The binder covers a mostly helical surface of a DUF3310 domain-containing protein, where many acidic side chains lie among a few basic and nonpolar ones. All structures and binding changes described here are computational predictions, not observations.

Target sequence: MGGEHYRSPVQHWDYVELNGLRYTEGCATKYATRNRKKHEDPRQDLEKAIHYVEKVQDLYRNGVLLPRSAPVAITPDAFAAANGLTEDEAEVVRLLTFWESDPELTAALNLLRKMIEEVGA

Starting design, a 76-residue minibinder: SQEARDKFQKEYREYRASYRDYQRQDREYRQLVRQDPSAFAEYRKWRREFSGQMGDVYLKYYEARVEYRRAQRAAQ

Structure prediction before any mutation:
Amino acid sequence: MGGEHYRSPVQHWDYVELNGLRYTEGCATKYATRNRKKHEDPRQDLEKAIHYVEKVQDLYRNGVLLPRSAPVAITPDAFAAANGLTEDEAEVVRLLTFWESDPELTAALNLLRKMIEEVGA
Amino acid sequence: SQEARDKFQKEYREYRASYRDYQRQDREYRQLVRQDPSAFAEYRKWRREFSGQMGDVYLKYYEARVEYRRAQRAAQ
Repeated sequence: MGGEHYRSPVQHWDYVELNGLRYTEGCATKYATRNRKKHEDPRQDLEKAIHYVEKVQDLYRNGVLLPRSAPVAITPDAFAAANGLTEDEAEVVRLLTFWESDPELTAALNLLRKMIEEVGA
Repeated sequence: SQEARDKFQKEYREYRASYRDYQRQDREYRQLVRQDPSAFAEYRKWRREFSGQMGDVYLKYYEARVEYRRAQRAAQ
């Protein structure tokens, strides 16, 4: 039937490569969404995601990394649906995909911190 | 649900207005720095502070959007 070949039509690697995300954006989105699929303490992955968003922001502030302007091949909503992401996880992916300036990166940090607080509750 | 819809629309408008103000001020600061590079320190300070404020405004808009979407699903 071929169902095995279709189980994961949009893996994180596909999302990164086909949309042209840079290393730091790729890592940030990987760690922000990885905790759904592991038994480990999700706070560690979320802290790693924060670290990488902070790196994106630092690179932008220093003029090293500019926002991406190219249209995406895979939308954040499509990636989220294919991977069963929560609303917060999907929004982090959206922010890291479409950020245009410093405020969107700060918004992603605030959302990730909120997610950590919800785990600790 | 009408309350959730009204709050979402209000927060969206406030976020949009704040973001336009950020973009305008960012353009003005970049022009100032081009004319006088010593202004770069002031630009970085403003950007950091305004970005922090915008992150909070965005989160309010996002949370209102989530609540509106949940209210829509509950009504179906």

Each trial modifies the working design, the best one so far, which is initially the starting design.

## Trial 1: Y19F, D56E, R65Y

On binder helix 1, Tyr19 hydrogen-bonds to target Ser101 and Glu104 and rests against Pro103. On helix 2, Asp56 grazes target Asn110, and Arg65 forms a salt bridge with target Glu91 near Arg94. Together, Y19F, D56E and R65Y are predicted to weaken binding greatly. No reliable bound structure emerges. Losing both a hydroxyl and a positive charge that face acidic residues may be responsible, but the effects cannot be separated.

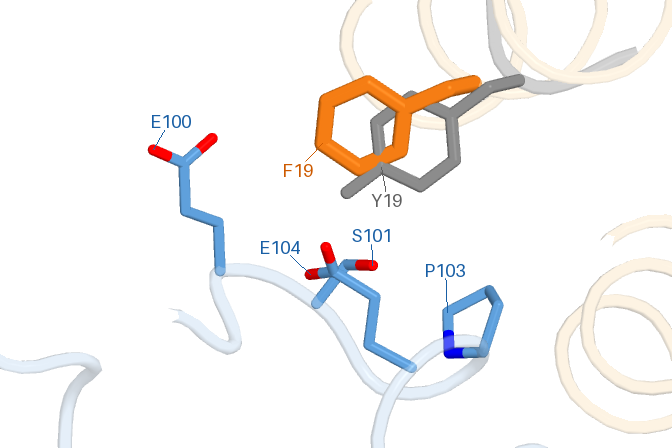
Y19F beside target Ser101, Pro103 and Glu104, with the old side chain gray, the new one orange and target residues blue. The close-ups each come from a single predicted structure, whose polar contacts are dashed; some don't hold up in repeat predictions, and the text doesn't count them.

## Trial 2: Y22F

Y22F removes the hydroxyl from binder Tyr22, which lies against target Pro103 from helix 1. The result is a large predicted loss, and the binder's placement becomes uncertain. The contacts do not explain this, since the hydroxyl has no modelled hydrogen bond to the target.

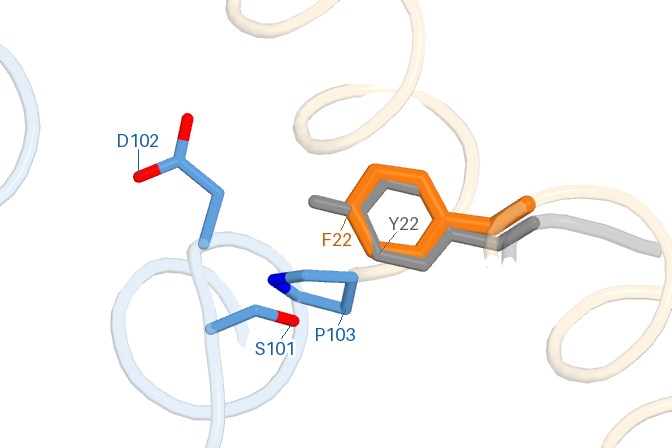
Y22F with target Ser101, Asp102 and Pro103.

## Trial 3: Y62K

Tyr62, on binder helix 2, hydrogen-bonds to target Asp88 and the backbone of Glu87 and Asp88, while contacting Glu91 and Leu111. Y62K is predicted to be strongly deleterious. The variant has no dependable docked arrangement. Lysine complements the local charge, but its flexible chain probably cannot replace the ring's packing and hydrogen-bond geometry.

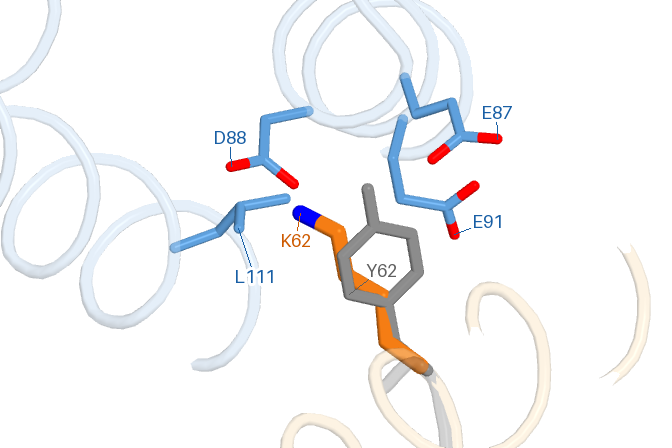
Y62K, overlaid on the earlier design's pose, with target Glu87, Asp88, Glu91 and Leu111.

## Trial 4: L59F

L59F enlarges binder Leu59, a helix 2 residue that only brushes target Asn110 and Leu111. It is expected to hurt considerably. The new contacts are uncertain, but a rigid aromatic ring may need more room than this site offers.

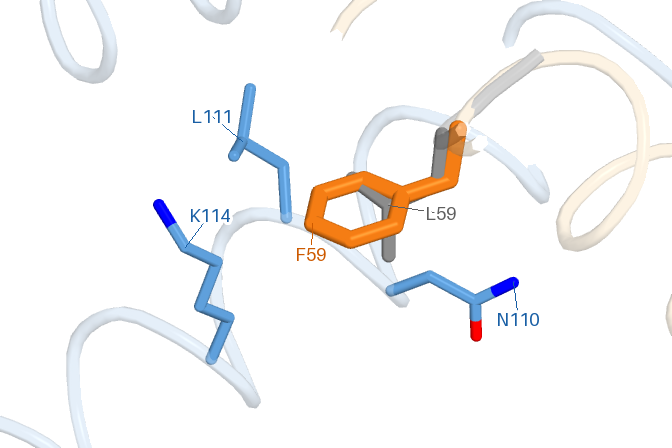
L59F near target Asn110, Leu111 and Lys114.

## Trial 5: Q23E, R30H, S51E

On binder helix 1, Gln23 skims target Glu100 and Arg30 hydrogen-bonds to target Tyr60. On helix 2, Ser51 hydrogen-bonds to target Asp102. Combining Q23E, R30H and S51E is predicted to weaken binding. The complex is not modelled reliably. The added glutamates may repel the target's acids, and histidine may fall short of Tyr60, though no one substitution can be blamed.

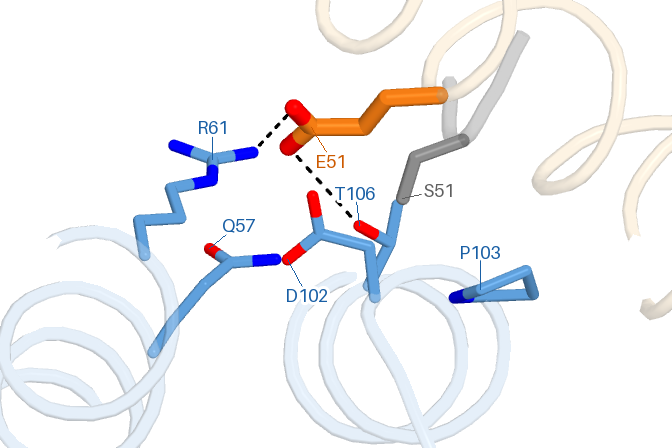
S51E among target Arg61, Asp102, Pro103 and Thr106.

## Trial 6: Y19K, G55A, Y62H

Y19K replaces the binder tyrosine bonded to target Ser101 and Glu104, and Y62H replaces the one bonded to target Glu87 and Asp88. G55A adds a methyl group on helix 2, where glycine scarcely reaches target Thr106, Ala107 and Asn110. The set is predicted to be beneficial and enters the working design.

Binder Lys19 forms salt bridges with target Glu100 and Glu104, and Ala55 nestles against target Thr106 and Ala107. Binder His62 keeps a hydrogen bond to target Asp88 and contact with Glu91 and Leu111. Elsewhere, binder Tyr15 gains a hydrogen bond to target Glu104, and binder Arg69 replaces Arg70 as the partner of target Glu87. Better charge pairing and closer packing plausibly contribute, but the credit belongs to the set.

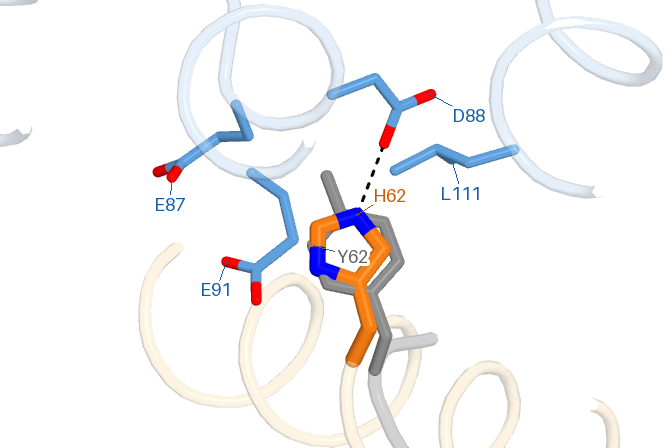
Y62H with target Glu87, Asp88, Glu91 and Leu111.

## Trial 7: K19R

K19R preserves the charge of binder Lys19, which pairs with target Glu100 and Glu104. The outcome is a predicted loss. Arginine makes the same salt bridges, so the contacts offer no explanation, although its bulkier tip may fit less comfortably.

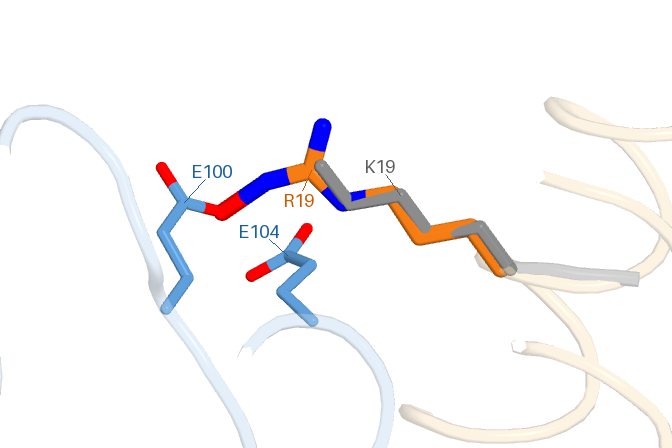
K19R beside target Glu100 and Glu104.

## Trial 8: R47G, L59D, E63K

Along binder helix 2, Arg47 lies against target Asp102 and the like-charged Arg61, Leu59 now rests on target Leu111, and Glu63 just reaches target Lys114. R47G, L59D and E63K together are expected to hurt badly. No trustworthy complex results. Glycine may destabilize the helix, aspartate puts charge against a nonpolar side chain, and lysine may repel target Lys114.

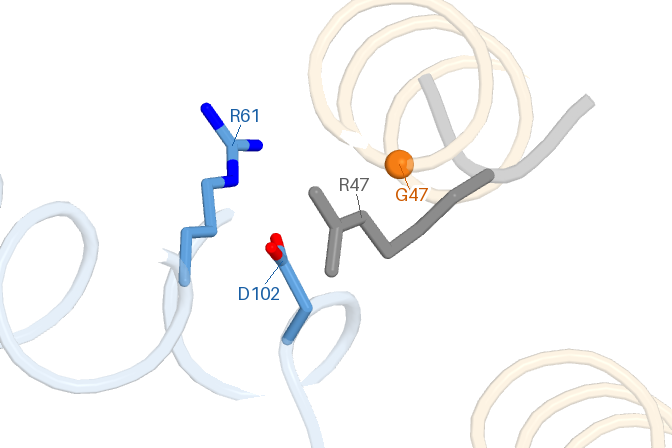
R47G next to target Arg61 and Asp102.

## Trial 9: R47Q

R47Q puts an uncharged polar side chain where binder Arg47 meets target Arg61 and Asp102. This is predicted to strengthen binding, and the working design adopts it. Gln47 keeps the contact with Asp102, while binder Arg44 now lies against target Arg61 and hydrogen-bonds to its backbone. Binder Glu63 also gains a salt bridge to target Lys114. Relief of repulsion at position 47 is a likely contributor, although Arg44 brings its own positive charge near Arg61.

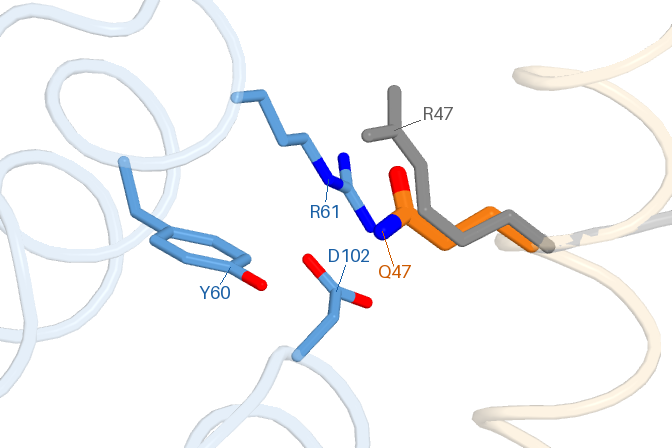
R47Q with target Tyr60, Arg61 and Asp102.

## Trial 10: A55V

Binder Ala55 sits against target Thr106 and Ala107, and A55V makes it larger and branched. A large predicted loss follows, with no well-defined binding mode. The gap between the helices probably accommodates a methyl group but little more.

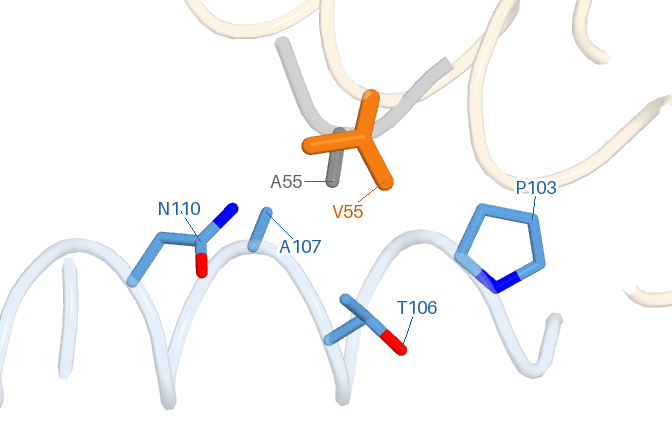
A55V facing target Pro103, Thr106, Ala107 and Asn110.

## Trial 11: R30T

R30T shortens binder Arg30, the hydrogen-bond partner of target Tyr60. The substitution is predicted to be deleterious. Thr30 makes no consistent contact with the target, and binder His62 loses touch with target Leu111. Threonine can form hydrogen bonds, but here it seems to lack the reach.

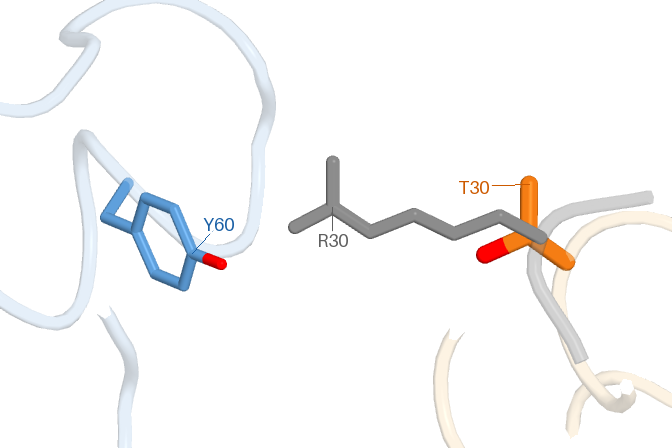
R30T and target Tyr60.

## Trial 12: S51R

Binder Ser51 hydrogen-bonds to target Asp102 and sits close against it and Pro103. S51R, which offers that aspartate an opposite charge, is predicted to weaken binding sharply. The binder can no longer be placed with confidence. Since glutamate here was also part of an unfavorable set, size may matter more than charge.

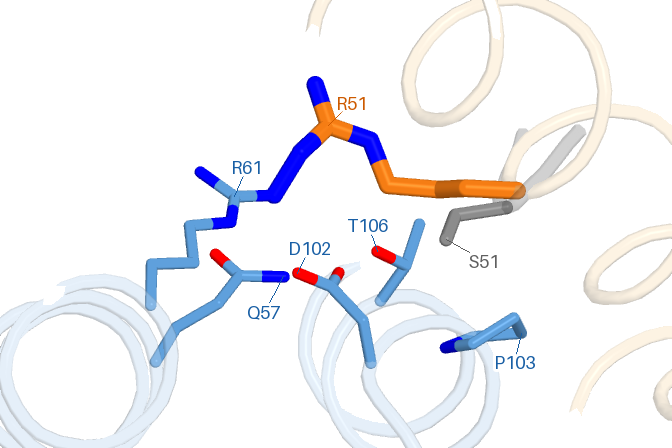
S51R among target Arg61, Asp102, Pro103 and Thr106.

## Trial 13: K19M

K19M exchanges binder Lys19, the partner of target Glu100 and Glu104, for an uncharged chain of similar length. It is expected to hurt greatly. Met19 leans on target Pro103 and Glu104 without salt bridges. Binder Arg30 also loses its bond to target Tyr60, and binder His62 its contact with target Leu111. Nonpolar contact apparently cannot replace charge pairing at this acidic patch.

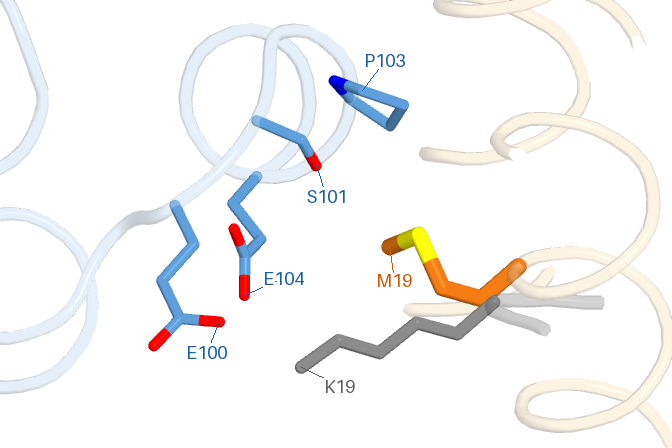
K19M with target Glu100, Ser101, Pro103 and Glu104.

## Trial 14: M54V

Met54, on binder helix 2, rests against target Pro103, and M54V substitutes a shorter, branched side chain. This gives a predicted gain and is carried into the working design. Val54 touches the same proline, so the contacts alone do not account for the difference. Valine may provide that packing with less flexibility to lose on binding.

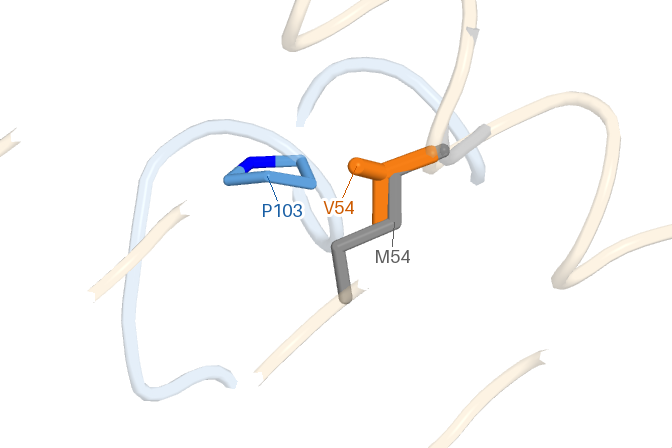
M54V beside target Pro103.

## Trial 15: Y22F

Binder Tyr22 still lies against target Pro103, and Y22F is now applied to the updated working design. It is predicted to be neutral, and tyrosine stays. Phe22 preserves the proline contact, suggesting that the ring suffices in this setting. The contrast with trial 2 shows how much a substitution's predicted effect can depend on the rest of the sequence.

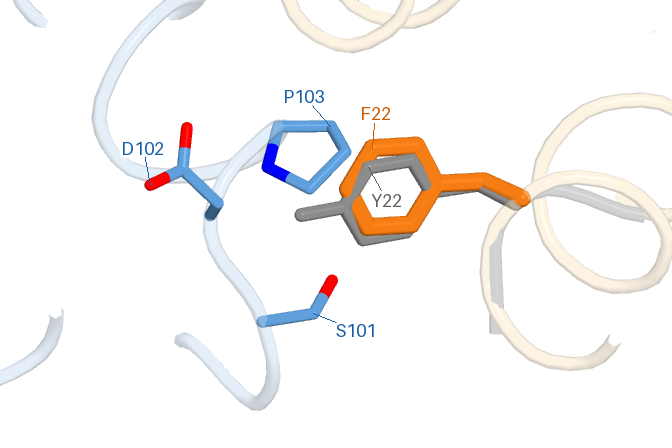
Y22F near target Ser101, Asp102 and Pro103.

## Trial 16: Y15T, Y22W, L59R

In the binder, Tyr15 of helix 1 hydrogen-bonds to target Glu104, Tyr22 meets target Pro103, and Leu59 lies against target Asn110 and Leu111. The combination of Y15T, Y22W and L59R is predicted to be highly deleterious.

Trp22 spreads across target Ser101, Asp102 and Pro103, but neither Thr15 nor Arg59 holds a stable target contact. Binder Tyr58 trades its hydrogen bond and packing with target Glu91 for contact with Glu104. Binder Arg44 gains a hydrogen bond to target Asn62, and binder Gln47 touches target Arg61. The lost interactions probably outweigh the new ones, though no single substitution is isolated.

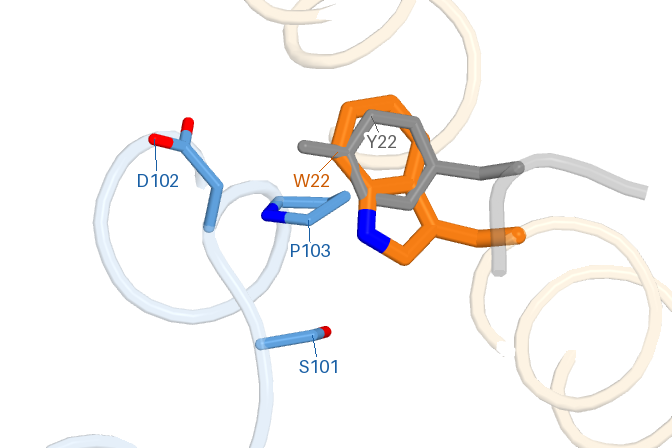
Y22W with target Ser101, Asp102 and Pro103.

## The final design

The best design comes from trial 14 and carries Y19K, R47Q, M54V, G55A and Y62H. It represents a large predicted gain over the start, with a confidently modelled interface.

Final sequence: SQEARDKFQKEYREYRASKRDYQRQDREYRQLVRQDPSAFAEYRKWQREFSGQVADVYLKYHEARVEYRRAQRAAQ

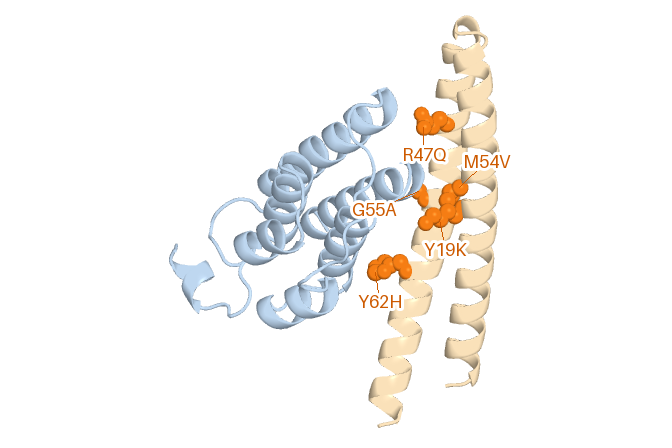
The whole final complex, with the target pale blue, the binder pale orange and side chains that differ from the start as orange spheres.

## What this target wants

The predictions favor positive charges and hydrogen-bond donors opposite the target's acids. Binder position 19 does better with lysine than with arginine or methionine against target Glu100 and Glu104, and binder Tyr15 also bonds to Glu104. On helix 2, Tyr58 and Arg65 engage target Glu91, and Arg69 pairs with target Glu87, though none of these is tested alone. Binder position 62 appears to suit a hydrogen-bonding ring, histidine or tyrosine, facing target Asp88.

Around target Pro103, Thr106 and Ala107, the favored binder is compact, with serine at 51, valine at 54 and alanine at 55, alongside a tyrosine at 22. Leucine at binder position 59 covers target Asn110 and Leu111. Near target Tyr60 and Arg61, the predictions prefer a long arginine at binder position 30 and an uncharged glutamine at 47.

The changes to avoid in the binder are extra bulk at 51, 55 and 59, a short side chain at 30, and loss of the charge at 19. A nearby target acid is not sufficient reason to add a positive residue, as both S51R and Y62K bring large predicted losses.